Researcher: The site's most distinctive residue is a lysine within a run of four basic residues, on a loop of the target, a DUF3303 domain-containing protein from a Candidatus Bathyarchaeota archaeon. The binder is a nanobody, numbered sequentially along its chain.

Target: MRYIAFWELDMGDMAKVVEKMKTRKKRLKTVLPPHGIGGQPKGFTIFETDREQDLVDYVAHYGPELRIKVYPIWESSKTIAAWEAANK

Starting nanobody: QVQLVETGGGLVQPGGSLKLSCAASGSTVSDYIMGWYRQAPGKQRELVATMDAKDTIDSEDSVKGRFTISRDNAKNTVYLQMNSLKPEDTAVYYCNADSYLNPDEDYWGQGTQVTVSS

A model of the two together, with the target as the first chain:
């Protein structure tokens, strides 16, 4: 399953977040590495996993310094196909 | 720039043991999440074991109890002790250093072949 994770932090927590990066589990399959959104201390990454525990571990590892929102993502064609099937 | 060189691969009988070494240069292994990965022919590369900057180990279930990752900071070297080897462990084994500042710049060795065959 593919996910997008939006993350943000207060700049005063940057050092703690960097230290936590050194001890993260490497179970997520990265699709797009972490990217900053220009001019703001926030960004996103795209990854895949089939294990709920990997999502739990990801969010828990970085809290509370890194605020993370994780959403499943899929190709828009799947949404269009489902809408067409439901509106026959 | 981190350079990683794996050694210690070879041919071994089922039930045998090997110890892989990953010598690092250009940086200190204790500053990275160090890892061993393997790739069998026609398969995707898979995680075997990692050791983080605080010496916490994470191992794939299929190798737990058989494989042990360790680090020697004085030699700037990471090891994989492989015991009770099985034919399904046959693969190229790669050393990895995780570049936490830029995940696109993970460092990989060239790999060492491990073959488990009777």
């Amino acid at each position: 399953m593919r996910y997008i994770a939006f993350w943000e932090l207060d700049m005063g927590d940057m050092a703690k977040v960097v230290e936590k990066m050194k001890t993260r589990k490497k179970r997520l399959k990265t699709v797009l590495p972490p990217h900053g959104i220009g001019g703001q201390p926030k960004g996103f990454t795209i990854f895949e996993t089939d294990r709920e525990q990997d999502l739990v571990d990801y969010v828990a590892h970085y809290g509370p310094e890194l605020r993370i929102k994780v959403y499943p993502i899929w190709e828009s064609s799947k949404t269009i196909a489902a809408w067409e099937a439901a509106n026959k | 720039q981190v350079q990683l060189v794996e050694t210690g691969g070879g041919l071994v009988q089922p039930g045998g043991s090997l110890k892989l070494s990953c010598a690092a240069s250009g940086s200190t292994v204790s500053d990275y999440i160090m890892g061993w990965y393997r790739q069998a022919p026609g398969k995707q590369r898979e995680l075997v074991a990692t050791m983080d900057a605080k010496d916490t180990i994470d191992s794939e279930d299929s190798v737990k109890g058989r494989f042990t990752i360790s680090r020697d900071n004085a030699k700037n070297t990471v090891y994989l002790q492989m015991n009770s080897l099985k034919p399904e462990d046959t693969a190229v084994y790669y050393c990895n250093a995780d570049s936490y500042l830029n995940p696109d710049e993970d460092y990989w060795g060239q790999g060492t072949q491990v073959t488990v065959s009777s």

Modeller: All the structures and binding outcomes here are computed, and none is measured.

Researcher: In your opinion, does A53L+K54R+D98E+D104G push the nanobody's affinity up or down?

Modeller: Far up, by prediction, so this becomes the parent sequence. In CDR2, Leu53 keeps alanine's backbone hydrogen bond to target Lys22, and Arg54 adds a salt bridge to target Glu19. In CDR3, Glu98 still bridges to target Arg24 but no longer to Lys26, and Gly104 gives up packing on target Pro33. The backbone of binder Ser99 and Tyr100 now bonds to target Arg24. This mutant alone cannot divide the credit.

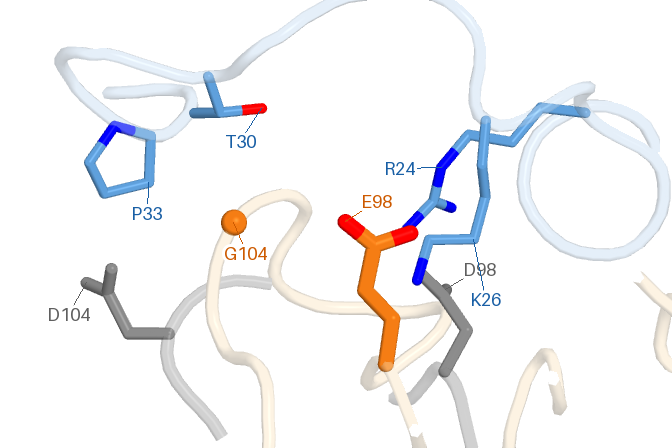
D98E and D104G near target Arg24, Lys26, Thr30 and Pro33, with old side chains gray, new ones orange and target residues blue. Only one of the repeated predictions is pictured each time, with dashes for its possible hydrogen bonds; the description keeps to bonds found in a majority of the models.

Researcher: Is binding preserved, improved or reduced following G104D?

Modeller: Reduced, in the prediction. Aspartate restores packing on target Pro33, but binder Pro103 leaves target Arg24, and binder Asp106 loses its salt bridge to target Lys26. Glycine stays, perhaps because its flexibility lets CDR3 settle against the basic loop.

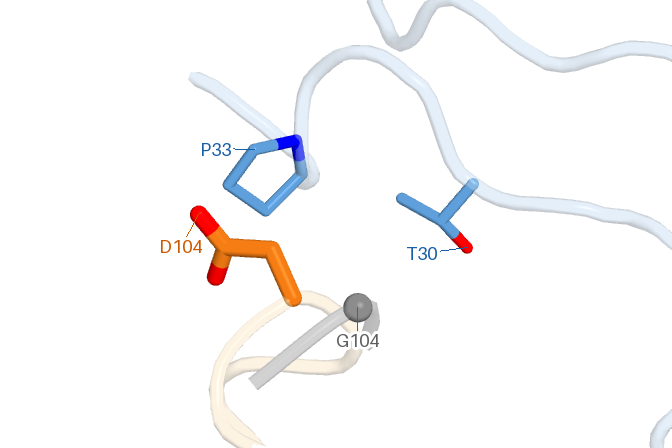
G104D beside target Thr30 and Pro33.

Researcher: True or false: D52G+S99T makes the nanobody a weaker binder.

Modeller: False; predicted binding barely shifts, and the parent sequence stands. Gly52 in CDR2 loses the packing on target Thr23, which binder Thr56 takes up. Thr99 keeps the bond to target Arg24, which needs only backbone.

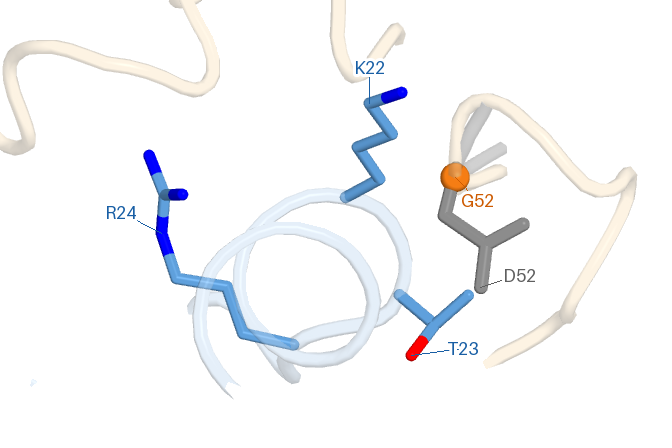
D52G near target Lys22, Thr23 and Arg24.

Researcher: Which way does D52E+L53F+P103L+G104Y move affinity?

Modeller: Sharply down, with no reliable pose predicted. In the parent sequence, Leu53 lies against target Lys22 and Pro103 against target Arg24 and Pro34. Added bulk may crowd both loops, but no single mutation can be blamed.

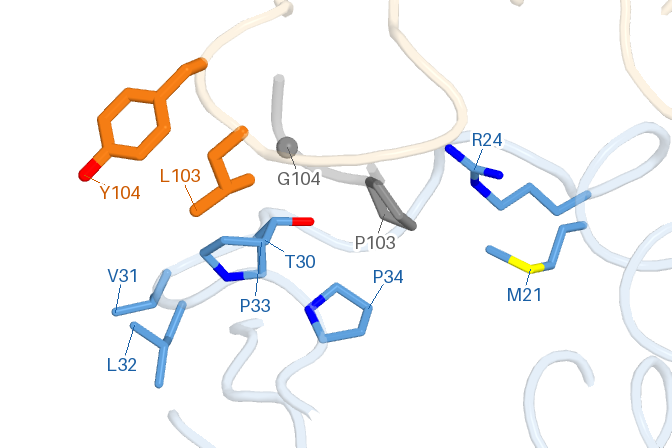
P103L and G104Y laid onto the parent sequence's pose, near target Arg24, Thr30, Pro33 and Pro34.

Researcher: Does R54Y+E98D+Y100E+P103I preserve, improve or reduce binding?

Modeller: It greatly reduces predicted binding, and the nanobody's placement becomes uncertain. The mutant removes the charge that pairs with target Glu19, shortens the acid facing target Arg24 and takes away the ring against target Lys22. Any of these, or losing the proline, could matter.

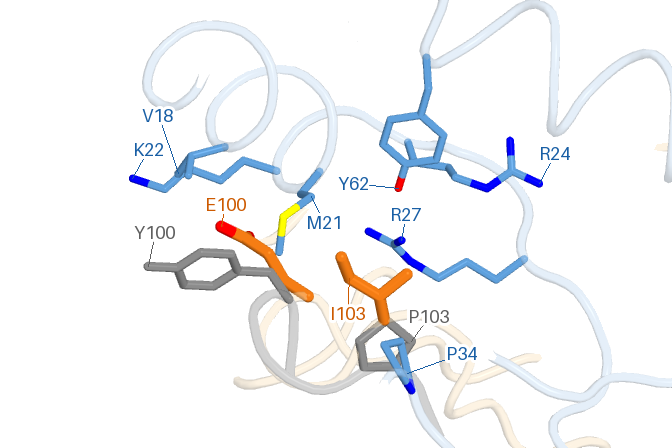
P103I and Y100E with target Val18, Met21, Lys22, Arg24 and Pro34.

Researcher: True or false: I33E weakens binding.

Modeller: True, it is predicted to be far weaker. Ile33 in CDR1 packs on target Arg24 and Lys26. Glutamate does too, even adding a salt bridge to that arginine, but binder Ser99 loses its backbone bond and binder Asp106 its salt bridge. I infer that this spot suits a compact nonpolar group against the hydrocarbon stems of the basic side chains.

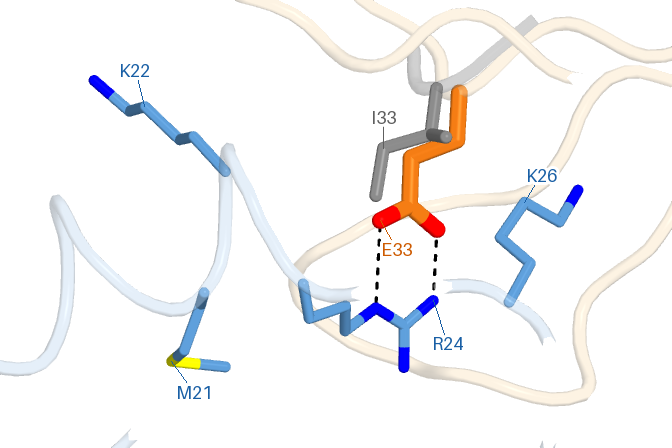
I33E beside target Arg24 and Lys26.

Researcher: What is your view of I33F+S59A, up or down?

Modeller: A long way down, as modelled. Phe33 extends its packing to target Lys22, and Ala59 in CDR2 retains the backbone bond to target Arg27. Yet binder Ser99 again loses its bond to target Arg24. The ring may be too big, though the alanine could contribute.

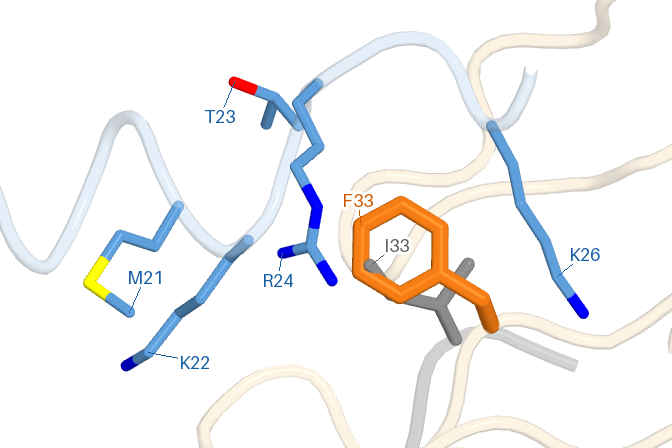
I33F near target Lys22, Arg24 and Lys26.

Researcher: Is binding preserved, improved or reduced with I33W+N96Y+Y100Q+P103V?

Modeller: Heavily reduced in the prediction, which finds no convincing pose. Large rings replace Ile33 and CDR3's Asn96, which hydrogen bonds to target Lys26. Crowding around that lysine is plausible, but the binder also loses Tyr100 and Pro103.

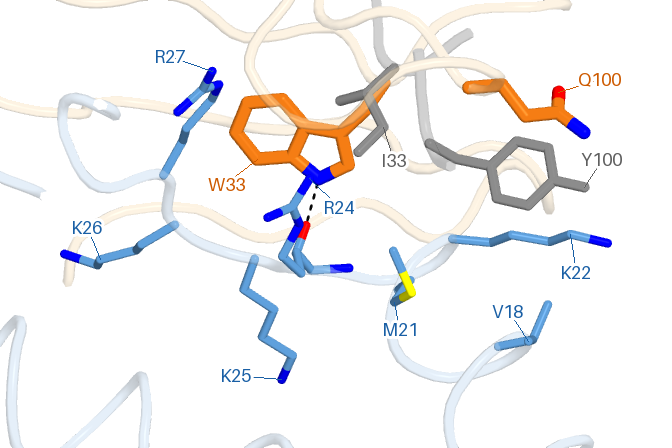
I33W and Y100Q with target Val18, Met21, Lys22, Arg24 and Lys26.

Researcher: True or false: Y100W makes it a weaker binder.

Modeller: False, it is predicted to be stronger, and becomes the parent sequence. Trp100 keeps tyrosine's packing on target Lys22 and backbone bond to Arg24, and also reaches target Val18. The larger ring probably covers more of the helix's nonpolar surface.

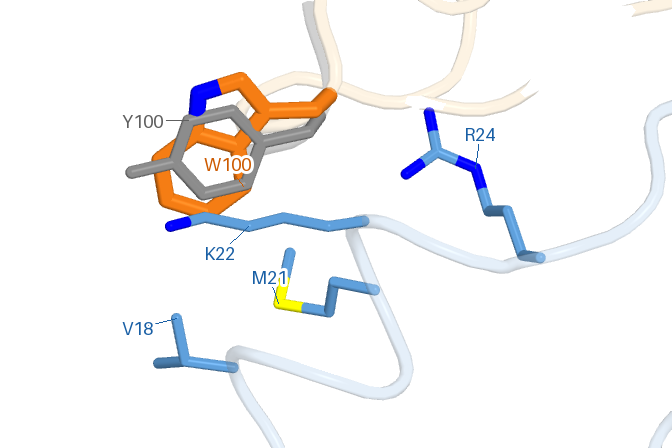
Y100W near target Val18, Met21, Lys22 and Arg24.

Researcher: Would you say I33F+L53N+L101F+P103L sends affinity up or down?

Modeller: Steeply down, with no dependable complex predicted. Leu101 in CDR3 only grazes target Met21, whereas binder Ile33, Leu53 and Pro103 all pack against the target. Disturbing those seems the likelier cause.

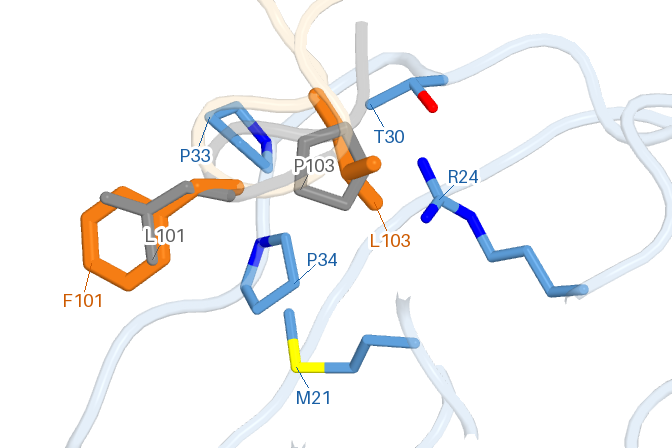
P103L and L101F near target Met21, Arg24, Pro33 and Pro34.

Researcher: Does L101I+D106E leave binding preserved, improved or reduced?

Modeller: Preserved, by prediction, so the parent sequence stays. Ile101 skims target Met21 as leucine does, and Glu106 in CDR3 keeps the salt bridge to target Lys26. Either acid appears able to reach it.

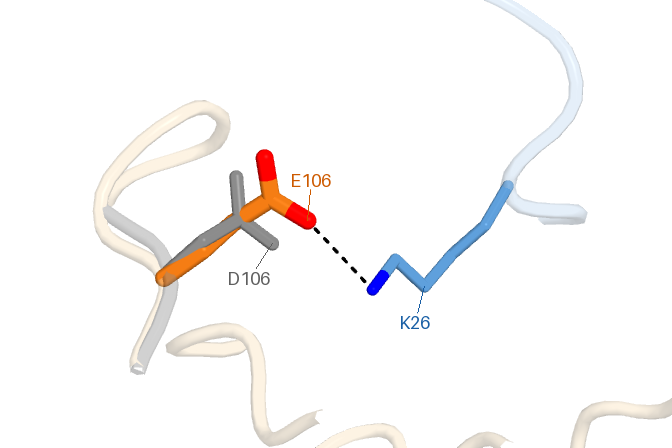
D106E beside target Lys26.

Researcher: True or false: T50G+R54H+D58T+S99N weakens binding.

Modeller: True, and the predicted loss is large. In CDR2, Gly50 gives up packing on target Lys26, His54 has a hydrogen bond to target Glu19 in place of the salt bridge, and Thr58 loses the salt bridge to target Arg27. Asn99 keeps its backbone bond. Poorer charge pairing may be part of the cause.

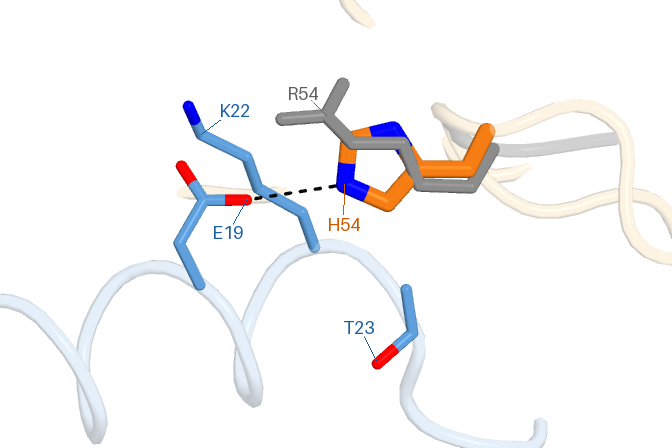
R54H near target Glu19, Lys22 and Thr23.

Researcher: Does affinity rise or fall with R54L+N96G?

Modeller: It is predicted to fall a great deal. Leu54 still packs on target Thr23 but cannot pair with Glu19. Gly96 loses the hydrogen bond to target Lys26, and binder Ile33 and framework Leu47 lose their packing on that lysine. Either mutation could be responsible.

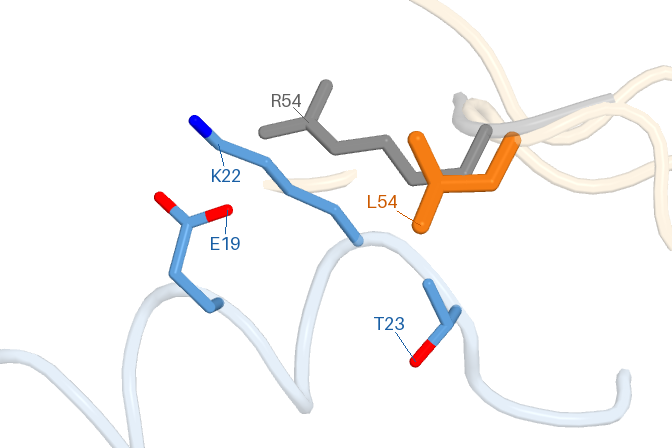
R54L near target Glu19, Lys22 and Thr23.

Researcher: Is binding preserved, improved or reduced after T50R+N96Q+G104P+D106E?

Modeller: Much reduced in the prediction, and the pose is unresolved. Binder Thr50, Asn96 and Asp106 all meet target Lys26. An arginine there might repel it, while proline could stiffen CDR3. Glu106 is a less likely culprit, being tolerated alongside L101I.

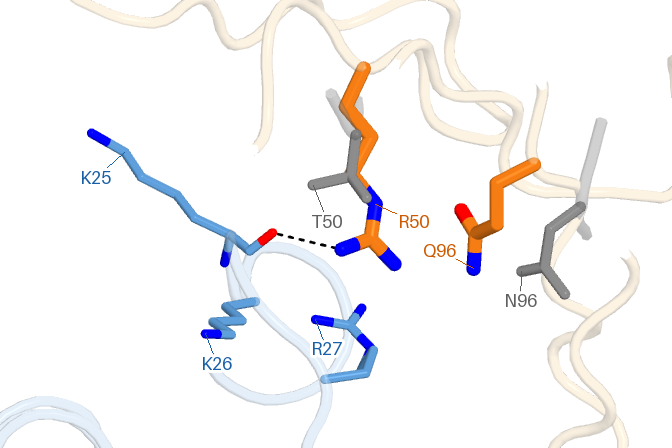
T50R and N96Q near target Lys25, Lys26 and Arg27.

Researcher: True or false: D58E+S59E+S99P+D106Y makes it a weaker binder.

Modeller: True, predicted binding weakens. Glu58 adds a salt bridge to target Lys25, and Pro99 keeps its backbone bond. But Glu59 loses the bond to target Arg27, and Tyr106 only brushes target Lys26 where aspartate pairs with it. Those losses may outweigh the gain.

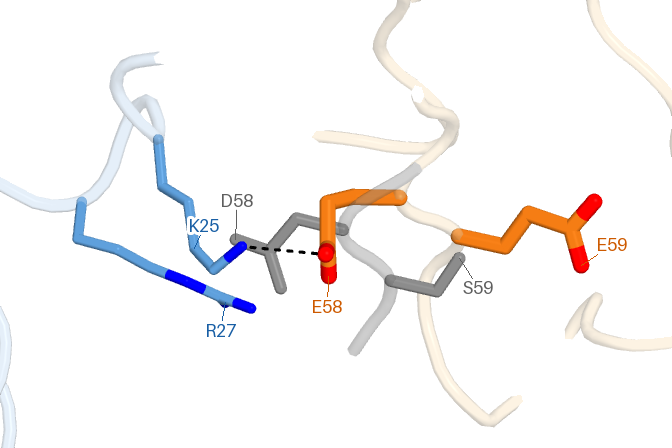
D58E and S59E beside target Lys25 and Arg27.

Researcher: In your opinion, does T56G+S99L push affinity up or down?

Modeller: Up, as computed, making this the parent sequence. Position 56 in CDR2 has no lasting target contact before or after, and Leu99 keeps the backbone bond to target Arg24. Binder Trp100 and Pro103 gain packing on target Met21, but they do so in the previous, weaker mutant too, so the contacts don't really explain the gain.

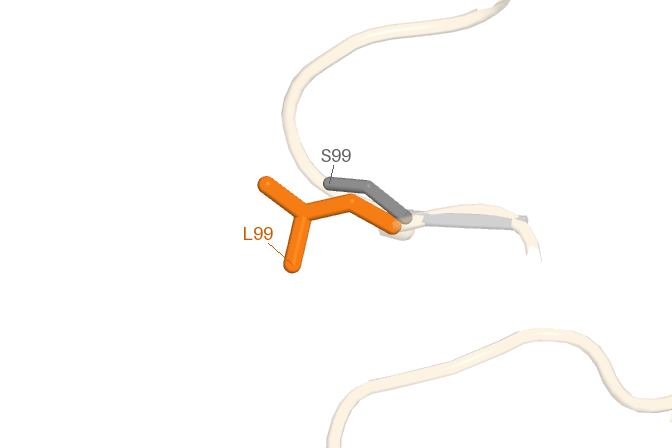
S99L, with no target residue close enough to be drawn.

Researcher: Is binding preserved, improved or reduced following L53D+N96I?

Modeller: Severely reduced, with no trustworthy pose predicted. Aspartate removes the nonpolar side chain against target Lys22, and isoleucine cannot make asparagine's hydrogen bond to target Lys26. Their effects cannot be separated.

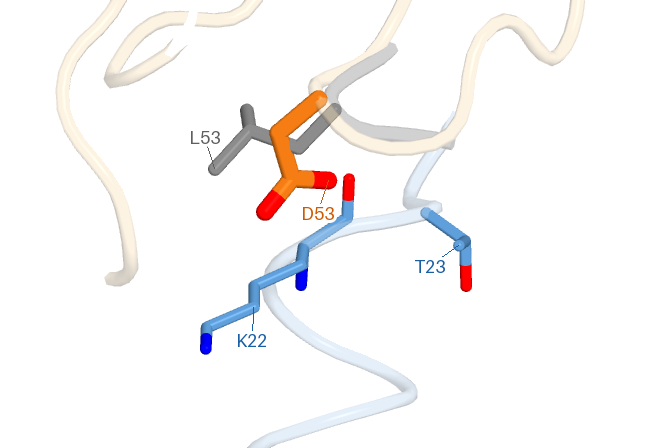
L53D laid onto the parent sequence's pose, near target Lys22 and Thr23.

Researcher: Which design is best overall?

Modeller: The one carrying A53L+K54R+T56G+D98E+S99L+Y100W+D104G. It is predicted to bind far better than the start, with a confidently modelled interface.

Final nanobody: QVQLVETGGGLVQPGGSLKLSCAASGSTVSDYIMGWYRQAPGKQRELVATMDLRDGIDSEDSVKGRFTISRDNAKNTVYLQMNSLKPEDTAVYYCNAELWLNPGEDYWGQGTQVTVSS

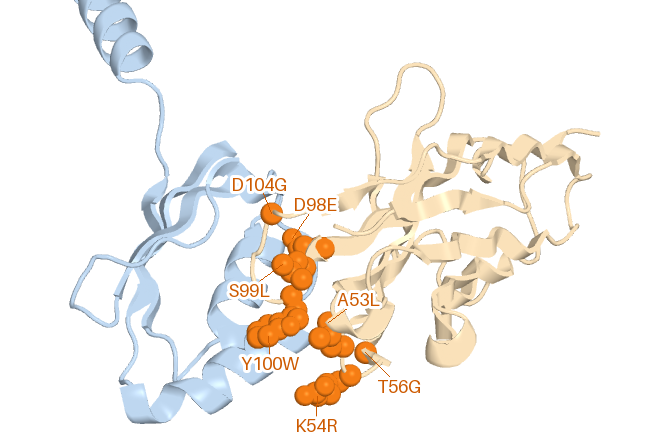
The final complex, with the target pale blue, the binder pale orange and side chains that differ from the start as orange spheres.

Researcher: What does this target want from a binder?

Modeller: The predictions favor surrounding target Lys26 with packing from binder Ile33, Leu47 and Thr50, a hydrogen bond from Asn96 and an acid at 106. Binder Glu98 pairs with target Arg24, binder Asp58 and framework Glu60 with target Arg27, and binder Arg54 with target Glu19. Backbone bonds from binder positions 53, 59, 99 and 100 hold the helix end and loop.

The clearest evidence, from single mutations, favors isoleucine over glutamate at 33, tryptophan over tyrosine at 100 for the helix, and glycine over aspartate at 104. Leu53, Arg54, Asn96 and Pro103 look worth keeping, though their losses always come with other mutations. Positions 52, 99 and 101 appear more tolerant. The predictions argue against bulk around target Lys26, and against adding acids merely because the site is basic.